The target, the dihydrolipoyllysine-residue acetyltransferase component of a bacterial pyruvate dehydrogenase complex, posed an electrostatic problem. The site was crowded with carboxylates on loops and strands, with an exposed tryptophan alongside. Covering acidic groups strips away their water, so a binder has to repay that cost with well-placed charges and hydrogen bonds.

The binder was an antibody Fv, numbered here sequentially along each chain. All structures and binding changes were computed, and none was checked by experiment.

Target sequence: MKVEVLLPQWGMGMSEGTITSWLKKVGDRVQEDEPLAEIEAEKATQELESPAAGTLAEILVEEGQETKVRTVIAIIETD

Starting design: VH: DVQLQESGPGLVKPSQSLSLTCTVTGYSIIDGDKWNWIRQFPGNKLEWMGYISQSGSTSYNPSLKSRISITRDTSKNQFFLQLNSVTTEDTATYYCAILQSRFNYWGQGTLVTVSA VL: DIVLTQSPTIMSVSPGEKVTLTCSASSSISTYGLYWYQQKPGSSPKVWIYSTSKLASGVPARFSGSGSGTSYSLTISSMEAEDAASYFCLQRSSRPYTFGGGTKLELK

Computed backbone of the complex, before any changes:
Amino acid sequence: MKVEVLLPQWGMGMSEGTITSWLKKVGDRVQEDEPLAEIEAEKATQELESPAAGTLAEILVEEGQETKVRTVIAIIETD
Amino acid sequence: DVQLQESGPGLVKPSQSLSLTCTVTGYSIIDGDKWNWIRQFPGNKLEWMGYISQSGSTSYNPSLKSRISITRDTSKNQFFLQLNSVTTEDTATYYCAILQSRFNYWGQGTLVTVSA
Amino acid sequence: DIVLTQSPTIMSVSPGEKVTLTCSASSSISTYGLYWYQQKPGSSPKVWIYSTSKLASGVPARFSGSGSGTSYSLTISSMEAEDAASYFCLQRSSRPYTFGGGTKLELK
């Protein structure tokens, strides 16, 4: 089963964020709540946590790209 | 300016149900994941009670599993705690919270006393 | 359940002294799930350190965190009066999430 990972909106005025680093790579096993990426938005950084346990199957947005909130940025393949 | 605030009765009789509301302002609860209830007993011990996830699924502390229910109303930007069959040992300060790294906000807490 | 043990329950420290608070887990936890909270009387807990070693917003640089496996610590390089508070560790690497019993840090 595939779970979409969205760029979250962490503030009311936030429309975009930038992935400053991916902390996992495609093929890695991940646990629920495990950090997947660091996101910079509105002069702050925040860790994006995995919504599910599984395998990081796809990364859809590269580091350094400014991306709109709620964009699908990765795919977790669950069992 | 994310703010969480607990509300509900401060006094509940034994064997009745405790019902609390967490009102969230400055952030839509559908955009966040894992909205928690946590309580702090006299003597300061903290206990995680459970959460409601972004999808609406729930996870509960097994110590409370038969008595606890967490629900939400996304149109009001609120989530709720119900704890059934309370005893005096449920007397505590109840907090709602989100606990995701730096995105970590707690309400001010509301004291609930269970007493005849 | 993973039990987190914090000792001592109360620690008194003179201004300027180095402080080390410990949190021991009954079984191994993932470092991303180990948090520290500061709580002052009359206030709710505030996240202080997350993912073992990362400082929350506004936390002074004199604070640091470290650890792995079952052994974790919070260190204050030089005690300040404003650091007097209770400190709790939390693990959220496995459910149920569990808190340590806390250490009350007092200024001597």
């Amino acid at each position: 089963m595939k779970v979409e990972v969205l760029l979250p909106q962490w503030g009311m005025g936030m429309s975009e964020g930038t992935i400053t680093s991916w902390l996992k790579k495609v093929g890695d096993r991940v646990q629920e709540d495990e950090p997947l990426a660091e996101i910079e938005a509105e002069k702050a950084t925040q860790e994006l946590e995995s919504p599910a346990a599984g395998t990081l199957a796809e990364i859809l947005v590269e580091e350094g790209q400014e991306t709109k909130v709620r964009t699908v940025i990765a795919i977790i393949e669950t069992d | 300016d994310v703010q969480l605030q607990e509300s509900g009765p401060g006094l509940v009789k034994p064997s009745q149900s405790l019902s609390l509301t967490c009102t969230v302002t400055g952030y839509s609860i559908i955009d966040g994941d894992k909205w928690n209830w946590i309580r702090q007993f006299p003597g300061n011990k903290l206990e995680w009670m459970g959460y409601i996830s972004q999808s609406g699924s729930t996870s509960y502390n097994p110590s409370l599993k038969s008595r606890i229910s967490i629900t939400r109303d996304t149109s009001k930007n609120q989530f709720f705690l119900q704890l059934n069959s309370v005893t005096t040992e449920d007397t505590a300060t109840y907090y709602c919270a989100i606990l995701q790294s730096r995105f970590n906000y707690w309400g001010q807490g509301t004291l609930v006393t269970v007493s005849a | 359940d993973i039990v987190l043990t914090q000792s001592p329950t109360i620690m008194s420290v003179s201004p300027g002294e180095k402080v080390t608070l410990t949190c021991s887990a009954s079984s191994s936890i993932s470092t991303y799930g180990l948090y520290w909270y500061q709580q002052k009387p009359g206030s709710s807990p505030k996240v202080w350190i997350y993912s073992t070693s990362k400082l929350a917003s506004g936390v002074p640089a004199r604070f640091s965190g470290s650890g792995s496996g079952t052994s974790y610590s919070l260190t204050i390089s030089s005690m300040e009066a404003e650091d007097a508070a209770s400190y709790f560790c939390l693990q959220r690497s496995s459910r149920p999430y569990t808190f340590g019993g806390g250490t009350k840090l007092e200024l001597k």

In the starting model, heavy-chain K34 and light-chain R92 and R95 met the target's acidic loop at E32 and D33. Heavy-chain CDR-H3 lay along the target's strand from T45 to E49, while CDR-H1 reached its Q9, W10 and R70.

## Candidate 1: light-chain Y32F

Light-chain Y32F increased predicted affinity and was kept. The tyrosine in CDR-L1 had rested against the target's D33, E34 and P35. Phenylalanine preserved that packing and extended it to Q31. Elsewhere, light-chain S30 gained a hydrogen bond to the target's Q31, and heavy-chain R102 a salt bridge to its E38. The ring was probably the useful part, since the hydroxyl had shown no hydrogen bond to the target.

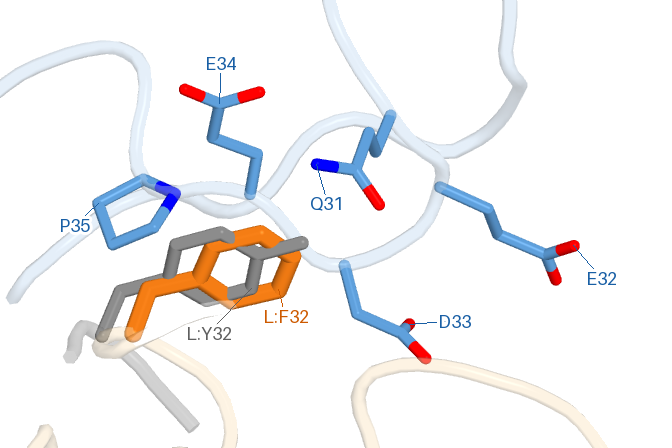
Light-chain Y32F beside target residues Q31 to P35, with the old side chain gray, the new one orange and the target's residues blue. Each close-up shows one of several predicted models, with close polar atoms joined by dashes; the text follows the consensus of the predictions, so the two can differ.

## Candidate 2: heavy-chain S101G

With heavy-chain S101G, predicted binding was weaker, so the serine stayed. Its hydroxyl in CDR-H3 had hydrogen-bonded to the target's E47 and E49, whereas glycine only grazed E47. The pose shifted, and although CDR-H1 found new contacts, heavy-chain K34 lost its salt bridge to the target's E32 and heavy-chain F103 came off W10. This small hydrogen-bond donor apparently helped hold the binder in register.

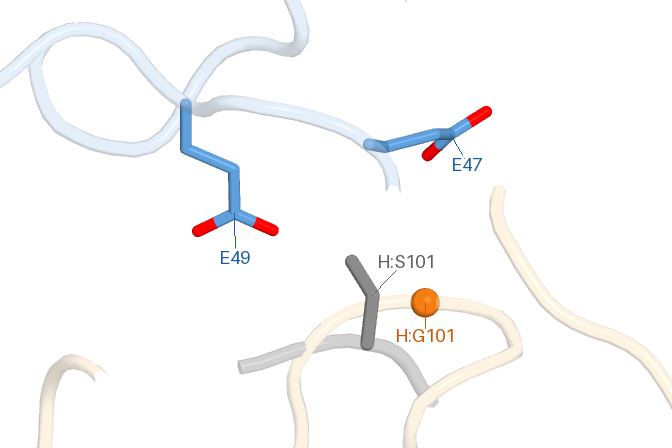
Heavy-chain S101G with the target's E47 and E49.

## Candidate 3: light-chain P96T

Light-chain P96T was computed to be favorable and was carried forward. Neither residue at this CDR-L3 position made lasting contact with the target. The only new feature was that heavy-chain D33 came near the target's D33, a like-charge pairing that does not explain a gain. Removing proline may have relaxed the loop, but that is conjecture.

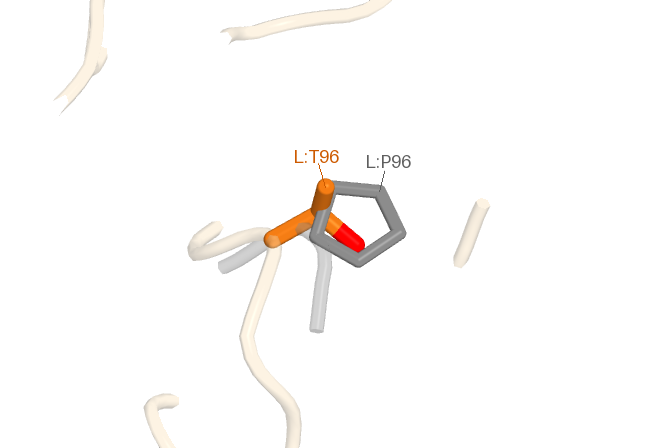
Light-chain P96T, with no target residue near enough to be drawn.

## Candidate 4: light-chain R95L

The modelled interaction got weaker with light-chain R95L, which was dropped. The arginine in CDR-L3 had formed a salt bridge with the target's E32, and leucine made no consistent contact. A shorter, nonpolar side chain had little to offer a carboxylate, which was the likely reason.

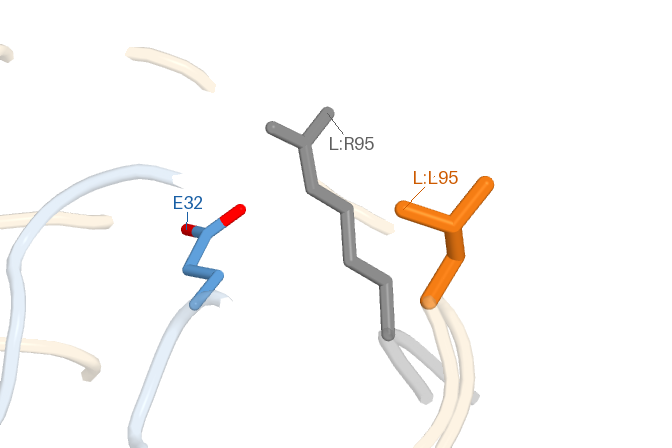
Light-chain R95L with the target's E32.

## Candidate 5: heavy-chain G26L + D31F

Heavy-chain G26L + D31F improved the modelled interface and became the best design so far. Both positions lay in CDR-H1. Leucine gave up the glycine's faint contact with the target's G11 and M12. Phenylalanine still lay against the target's Q9, but lost the aspartate's salt bridge to R70. These contacts do not account for the gain, and neither change could be credited alone.

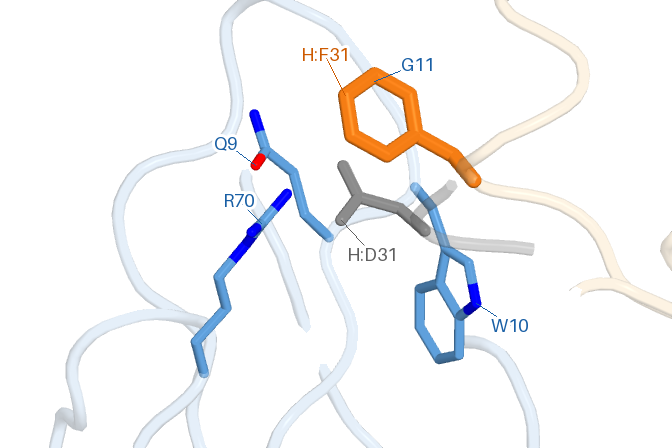
Heavy-chain D31F with the target's Q9, W10, G11 and R70.

## Candidate 6: light-chain R92K

Predicted affinity decreased sharply with light-chain R92K, and the arginine was retained. From CDR-L3 it had formed salt bridges with both D33 on the target's loop and E49 on its strand. Lysine still touched D33 but paired only with E49. Positive charge alone was evidently insufficient. Arginine's broad guanidinium group can probably span separated carboxylates in a way that lysine's compact amine cannot.

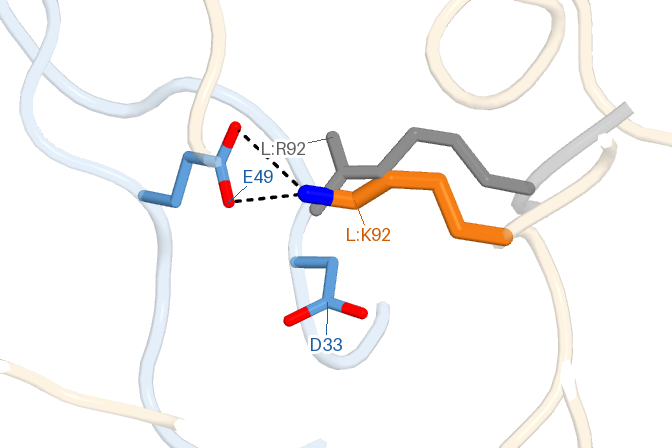
Light-chain R92K with the target's D33 and E49.

## Candidate 7: heavy-chain L26G + Q54Y + Q100R, light-chain S30E

Heavy-chain L26G + Q54Y + Q100R with light-chain S30E made predicted binding stronger, and the whole set was kept. In CDR-H3, Q100 had leaned on the target's E49, and R100 added packing on W10 and a hydrogen bond to the E47 backbone. The restored G26 skimmed the target's W10 to M12, and Y54 in CDR-H2 brushed its P51. Light-chain E30 maintained the hydrogen bond to the target's Q31.

Nearby, heavy-chain F103 gained packing on the target's Q46, while heavy-chain S101 lost its bond to E49 and R102 its packing on Q46. The like-charge approach of the two D33 residues also disappeared. Arginine is a plausible fit between an aromatic ring and an acidic strand, but its contribution was never isolated.

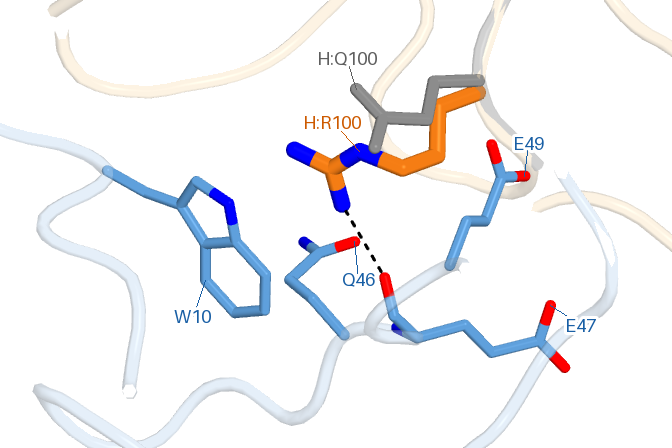
Heavy-chain Q100R with the target's W10, Q46, E47 and E49.

## Candidate 8: heavy-chain F31L + Y51L, light-chain S93P + Y97F

The modelled interface deteriorated badly with heavy-chain F31L + Y51L and light-chain S93P + Y97F, so none was adopted. Heavy-chain L31 lost the packing on the target's Q9, and L51 lost a marginal contact with E32. Light-chain P93 only skirted the target's Q31 and E32, and F97 lacked the hydroxyl that had bonded to D33. Heavy-chain R102 also lost its salt bridge to the target's E38. The missing hydroxyl was a reasonable suspect, though any of the changes could have contributed.

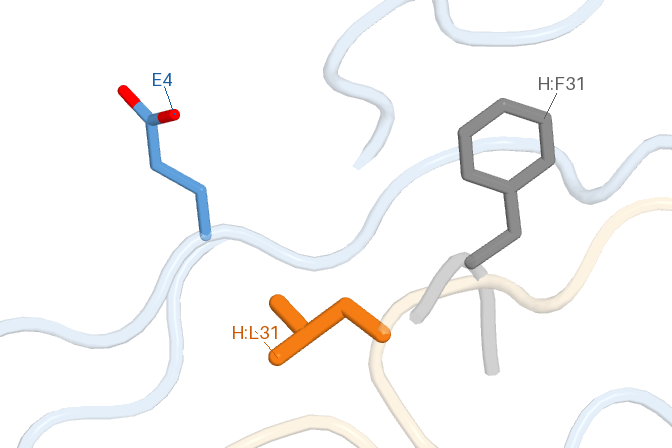
Heavy-chain F31L with the target's E4, the old binder laid onto the new pose.

## Candidate 9: light-chain R92Y

Light-chain R92Y was computed to be strongly unfavorable and was discarded. Tyrosine could touch and hydrogen-bond to the target's D33, but the salt bridges to D33 and E49 were gone. The pose moved: heavy-chain K34 switched from the target's E32 to E49, and heavy-chain Y27 left W10. A neutral donor seemed a poor substitute for a cation spanning those acids.

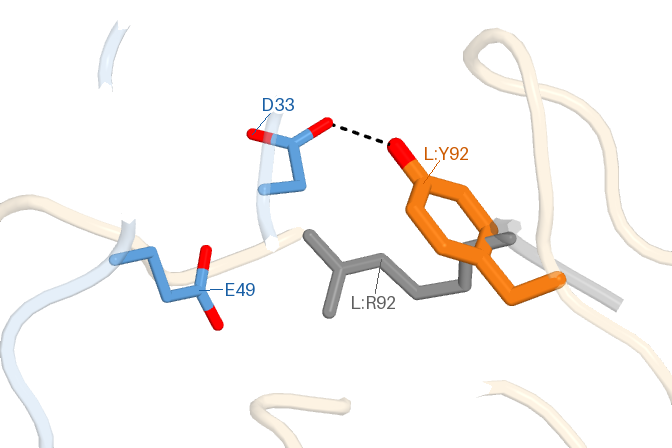
Light-chain R92Y with the target's D33 and E49.

## Candidate 10: light-chain R92W

Predicted binding was far weaker with light-chain R92W, which was also set aside. The complex could not be modelled reliably, so there were no new contacts to interpret. Tryptophan removed the charge between the target's D33 and E49 and added rigid bulk. Like lysine and tyrosine, it presumably could not reproduce arginine's link between them.

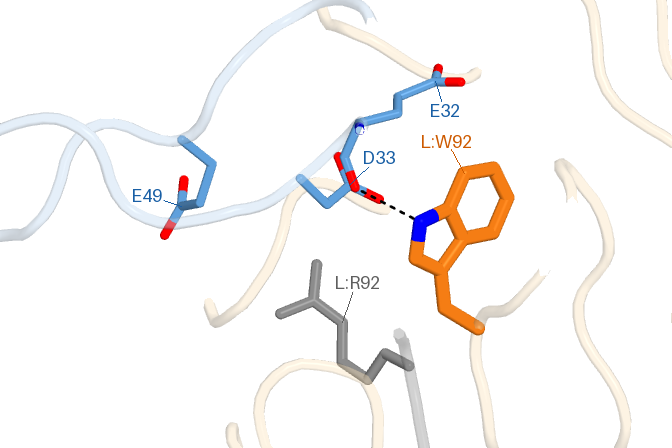
Light-chain R92W with the target's E32, D33 and E49.

## Candidate 11: heavy-chain K34L + S101R + F103P, light-chain S93N

Heavy-chain K34L + S101R + F103P with light-chain S93N greatly decreased predicted affinity and went no further. No dependable pose emerged. Previously, heavy-chain K34 had paired with the target's E32 and D33, S101 had bonded to E47, and F103 had nestled against W10 and Q46. Light-chain S93 had scarcely reached the target's Q31. With several anchors altered together, the loss could not be assigned to one.

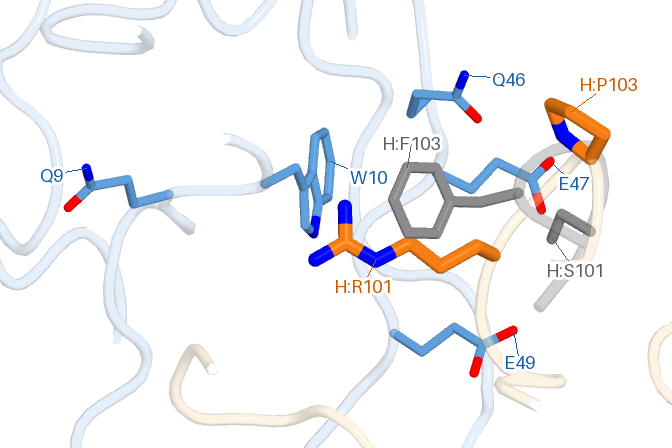
Heavy-chain S101R + F103P with the target's Q9, W10, Q46, E47 and E49, the variant laid onto the earlier design's pose.

## Candidate 12: heavy-chain Y51H

Heavy-chain Y51H left predicted affinity about the same, and the best design so far stood. This CDR-H2 tyrosine had bonded to the target's E32 at the start but by now hardly touched it, and histidine made no persistent contact. The position seemed peripheral. Light-chain R95 lost its salt bridge to the target's E32 and heavy-chain K34 its packing on D33 without an evident penalty, a reminder that individual modelled contacts are imperfect guides.

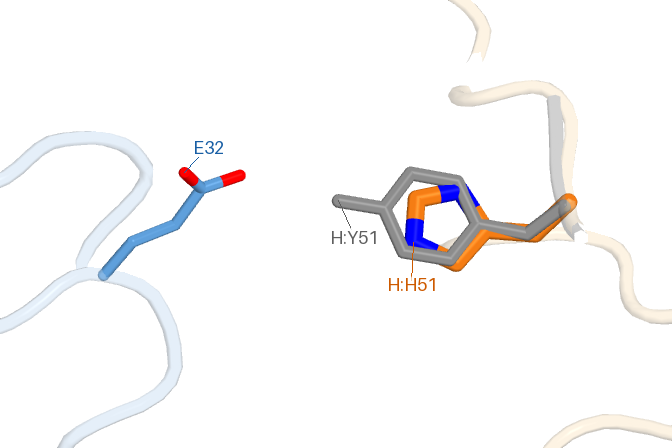
Heavy-chain Y51H with the target's E32.

## Candidate 13: light-chain F32V

The modelled interaction got much weaker with light-chain F32V, so phenylalanine remained. The ring had covered the target's Q31, D33, E34 and P35, while the valine variant had no trustworthy pose. Since tyrosine and phenylalanine both packed here, the loop probably needed a broad, flat side chain, and hydrophobicity alone was not enough.

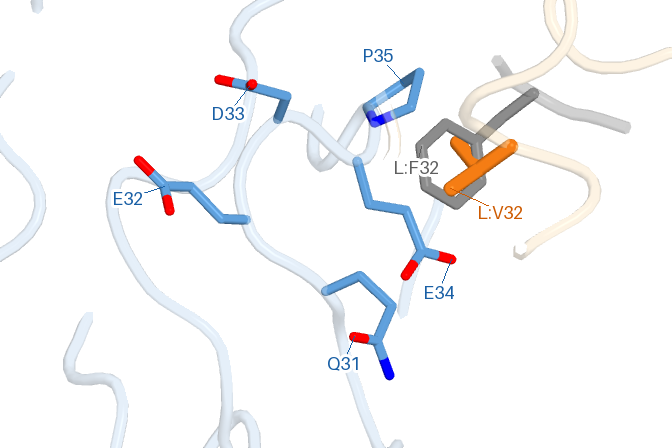
Light-chain F32V beside target residues Q31 to P35.

## Candidate 14: heavy-chain F31N + D33Y + S101N, light-chain E30S

Heavy-chain F31N + D33Y + S101N with light-chain E30S was computed to be highly unfavorable and was not kept. The binder's placement became uncertain. Beforehand, heavy-chain F31 had contacted the target's Q9, heavy-chain D33 had grazed W10, and heavy-chain S101 had bonded to E47. Light-chain E30S restored a serine that had already bonded to the target's Q31 in earlier designs, making the heavy-chain changes likelier, though unseparated, causes.

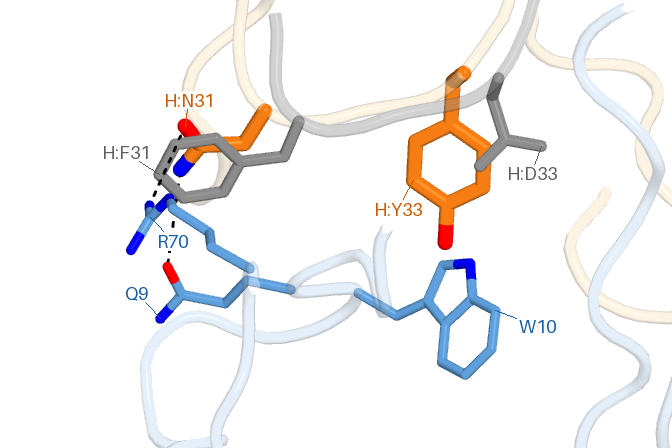
Heavy-chain F31N + D33Y with the target's Q9, W10 and R70.

## Candidate 15: heavy-chain K34L

On its own, heavy-chain K34L caused a large decrease in predicted affinity and was rejected. The lysine in CDR-H1 had lain against the target's E32 and D33 and formed salt bridges with both. With leucine, no convincing pose was found, probably because those acids were left facing a nonpolar group. This change could by itself have accounted for the outcome of candidate 11, although that does not clear its companions.

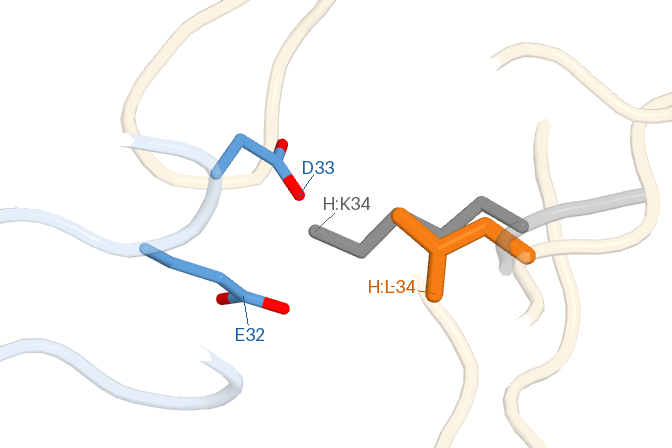
Heavy-chain K34L with the target's E32 and D33.

## Candidate 16: heavy-chain S101F

With heavy-chain S101F the modelled interface deteriorated markedly, and serine was again retained. Phenylalanine pressed against the target's E47 and E49 but could not replace the hydrogen bond to E47, and heavy-chain K34 lost its packing on the target's D33. Both glycine and phenylalanine lacked the hydroxyl, and the ring probably added the cost of shielding carboxylates from water.

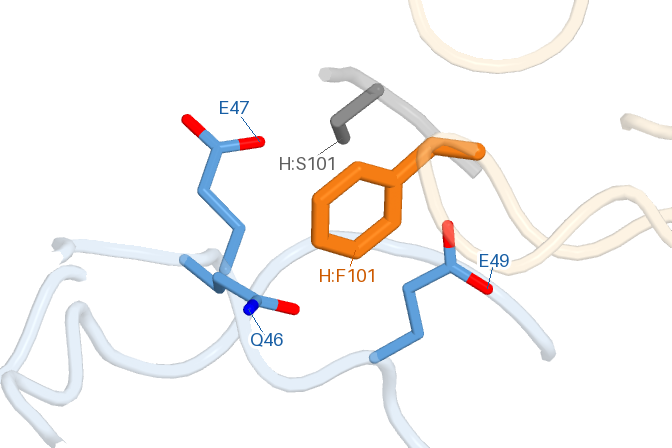
Heavy-chain S101F with the target's Q46, E47 and E49.

## Candidate 17: heavy-chain G26R + Y27N, light-chain S51T + R95S

Predicted binding became much weaker with heavy-chain G26R + Y27N and light-chain S51T + R95S, and the set was dropped. Heavy-chain R26 made a backbone hydrogen bond with the target's M12. Heavy-chain N27 bonded to the target's Q9 backbone and touched G11, but gave up the tyrosine's packing on W10. Light-chain T51, like serine, only brushed the target's E47, while S95 lost the salt bridge to E32. Heavy-chain R100 also let go of the target's E47 and E49. The new hydrogen bonds apparently did not offset these losses, whose separate effects remained unknown.

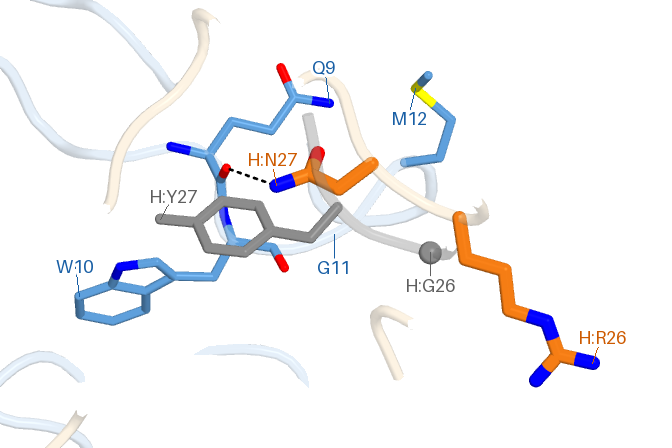
Heavy-chain G26R + Y27N with the target's Q9, W10, G11 and M12.

## Candidate 18: heavy-chain F31D

Heavy-chain F31D increased predicted affinity and was kept. The restored aspartate traded packing on the target's Q9 for a salt bridge with R70, and heavy-chain G26 gained a backbone hydrogen bond with M12. An acid plausibly suited this basic spot on an otherwise acidic site. Both changes from candidate 5 had now been undone, so that earlier gain may have depended on the leucine or on the surrounding sequence.

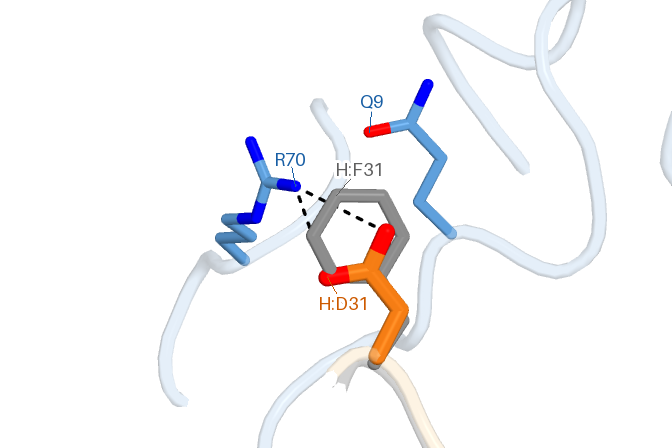
Heavy-chain F31D with the target's Q9 and R70.

## The resulting design

Candidate 18 was the best overall, with a confidently modelled interface and predicted binding far stronger than at the start. It carried heavy-chain Q54Y + Q100R and light-chain S30E + Y32F + P96T.

Final design: VH: DVQLQESGPGLVKPSQSLSLTCTVTGYSIIDGDKWNWIRQFPGNKLEWMGYISYSGSTSYNPSLKSRISITRDTSKNQFFLQLNSVTTEDTATYYCAILRSRFNYWGQGTLVTVSA VL: DIVLTQSPTIMSVSPGEKVTLTCSASSSIETFGLYWYQQKPGSSPKVWIYSTSKLASGVPARFSGSGSGTSYSLTISSMEAEDAASYFCLQRSSRTYTFGGGTKLELK

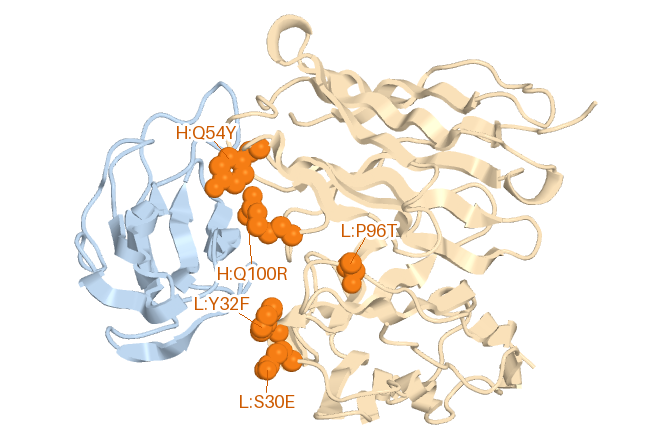
The whole final complex, with the target pale blue, the binder pale orange and side chains that differ from the start as orange spheres.

## What the predictions favor

The predictions favored precisely placed cations against the target's acids: arginine at light-chain 92 between D33 and E49, lysine at heavy-chain 34 against E32 and D33, and arginine at light-chain 95 near E32. They also favored serine at heavy-chain 101 for the target's E47, phenylalanine at light-chain 32 over the loop from Q31 to P35, and aspartate at heavy-chain 31 facing R70. Threonine at light-chain 96 helped without an evident contact.

Other positions carried the modelled interface but were not tested singly. Heavy-chain Y27, R100 and F103 supplied broad side chains around the target's W10, and light-chain Y97 donated a hydrogen bond to its D33. Heavy-chain R102 and light-chain K54 paired with the target's E38 and E47, respectively.

The models argued against putting nonpolar groups where a charge or hydroxyl met a carboxylate, shrinking the ring at light-chain 32, or treating lysine as equivalent to arginine at light-chain 92.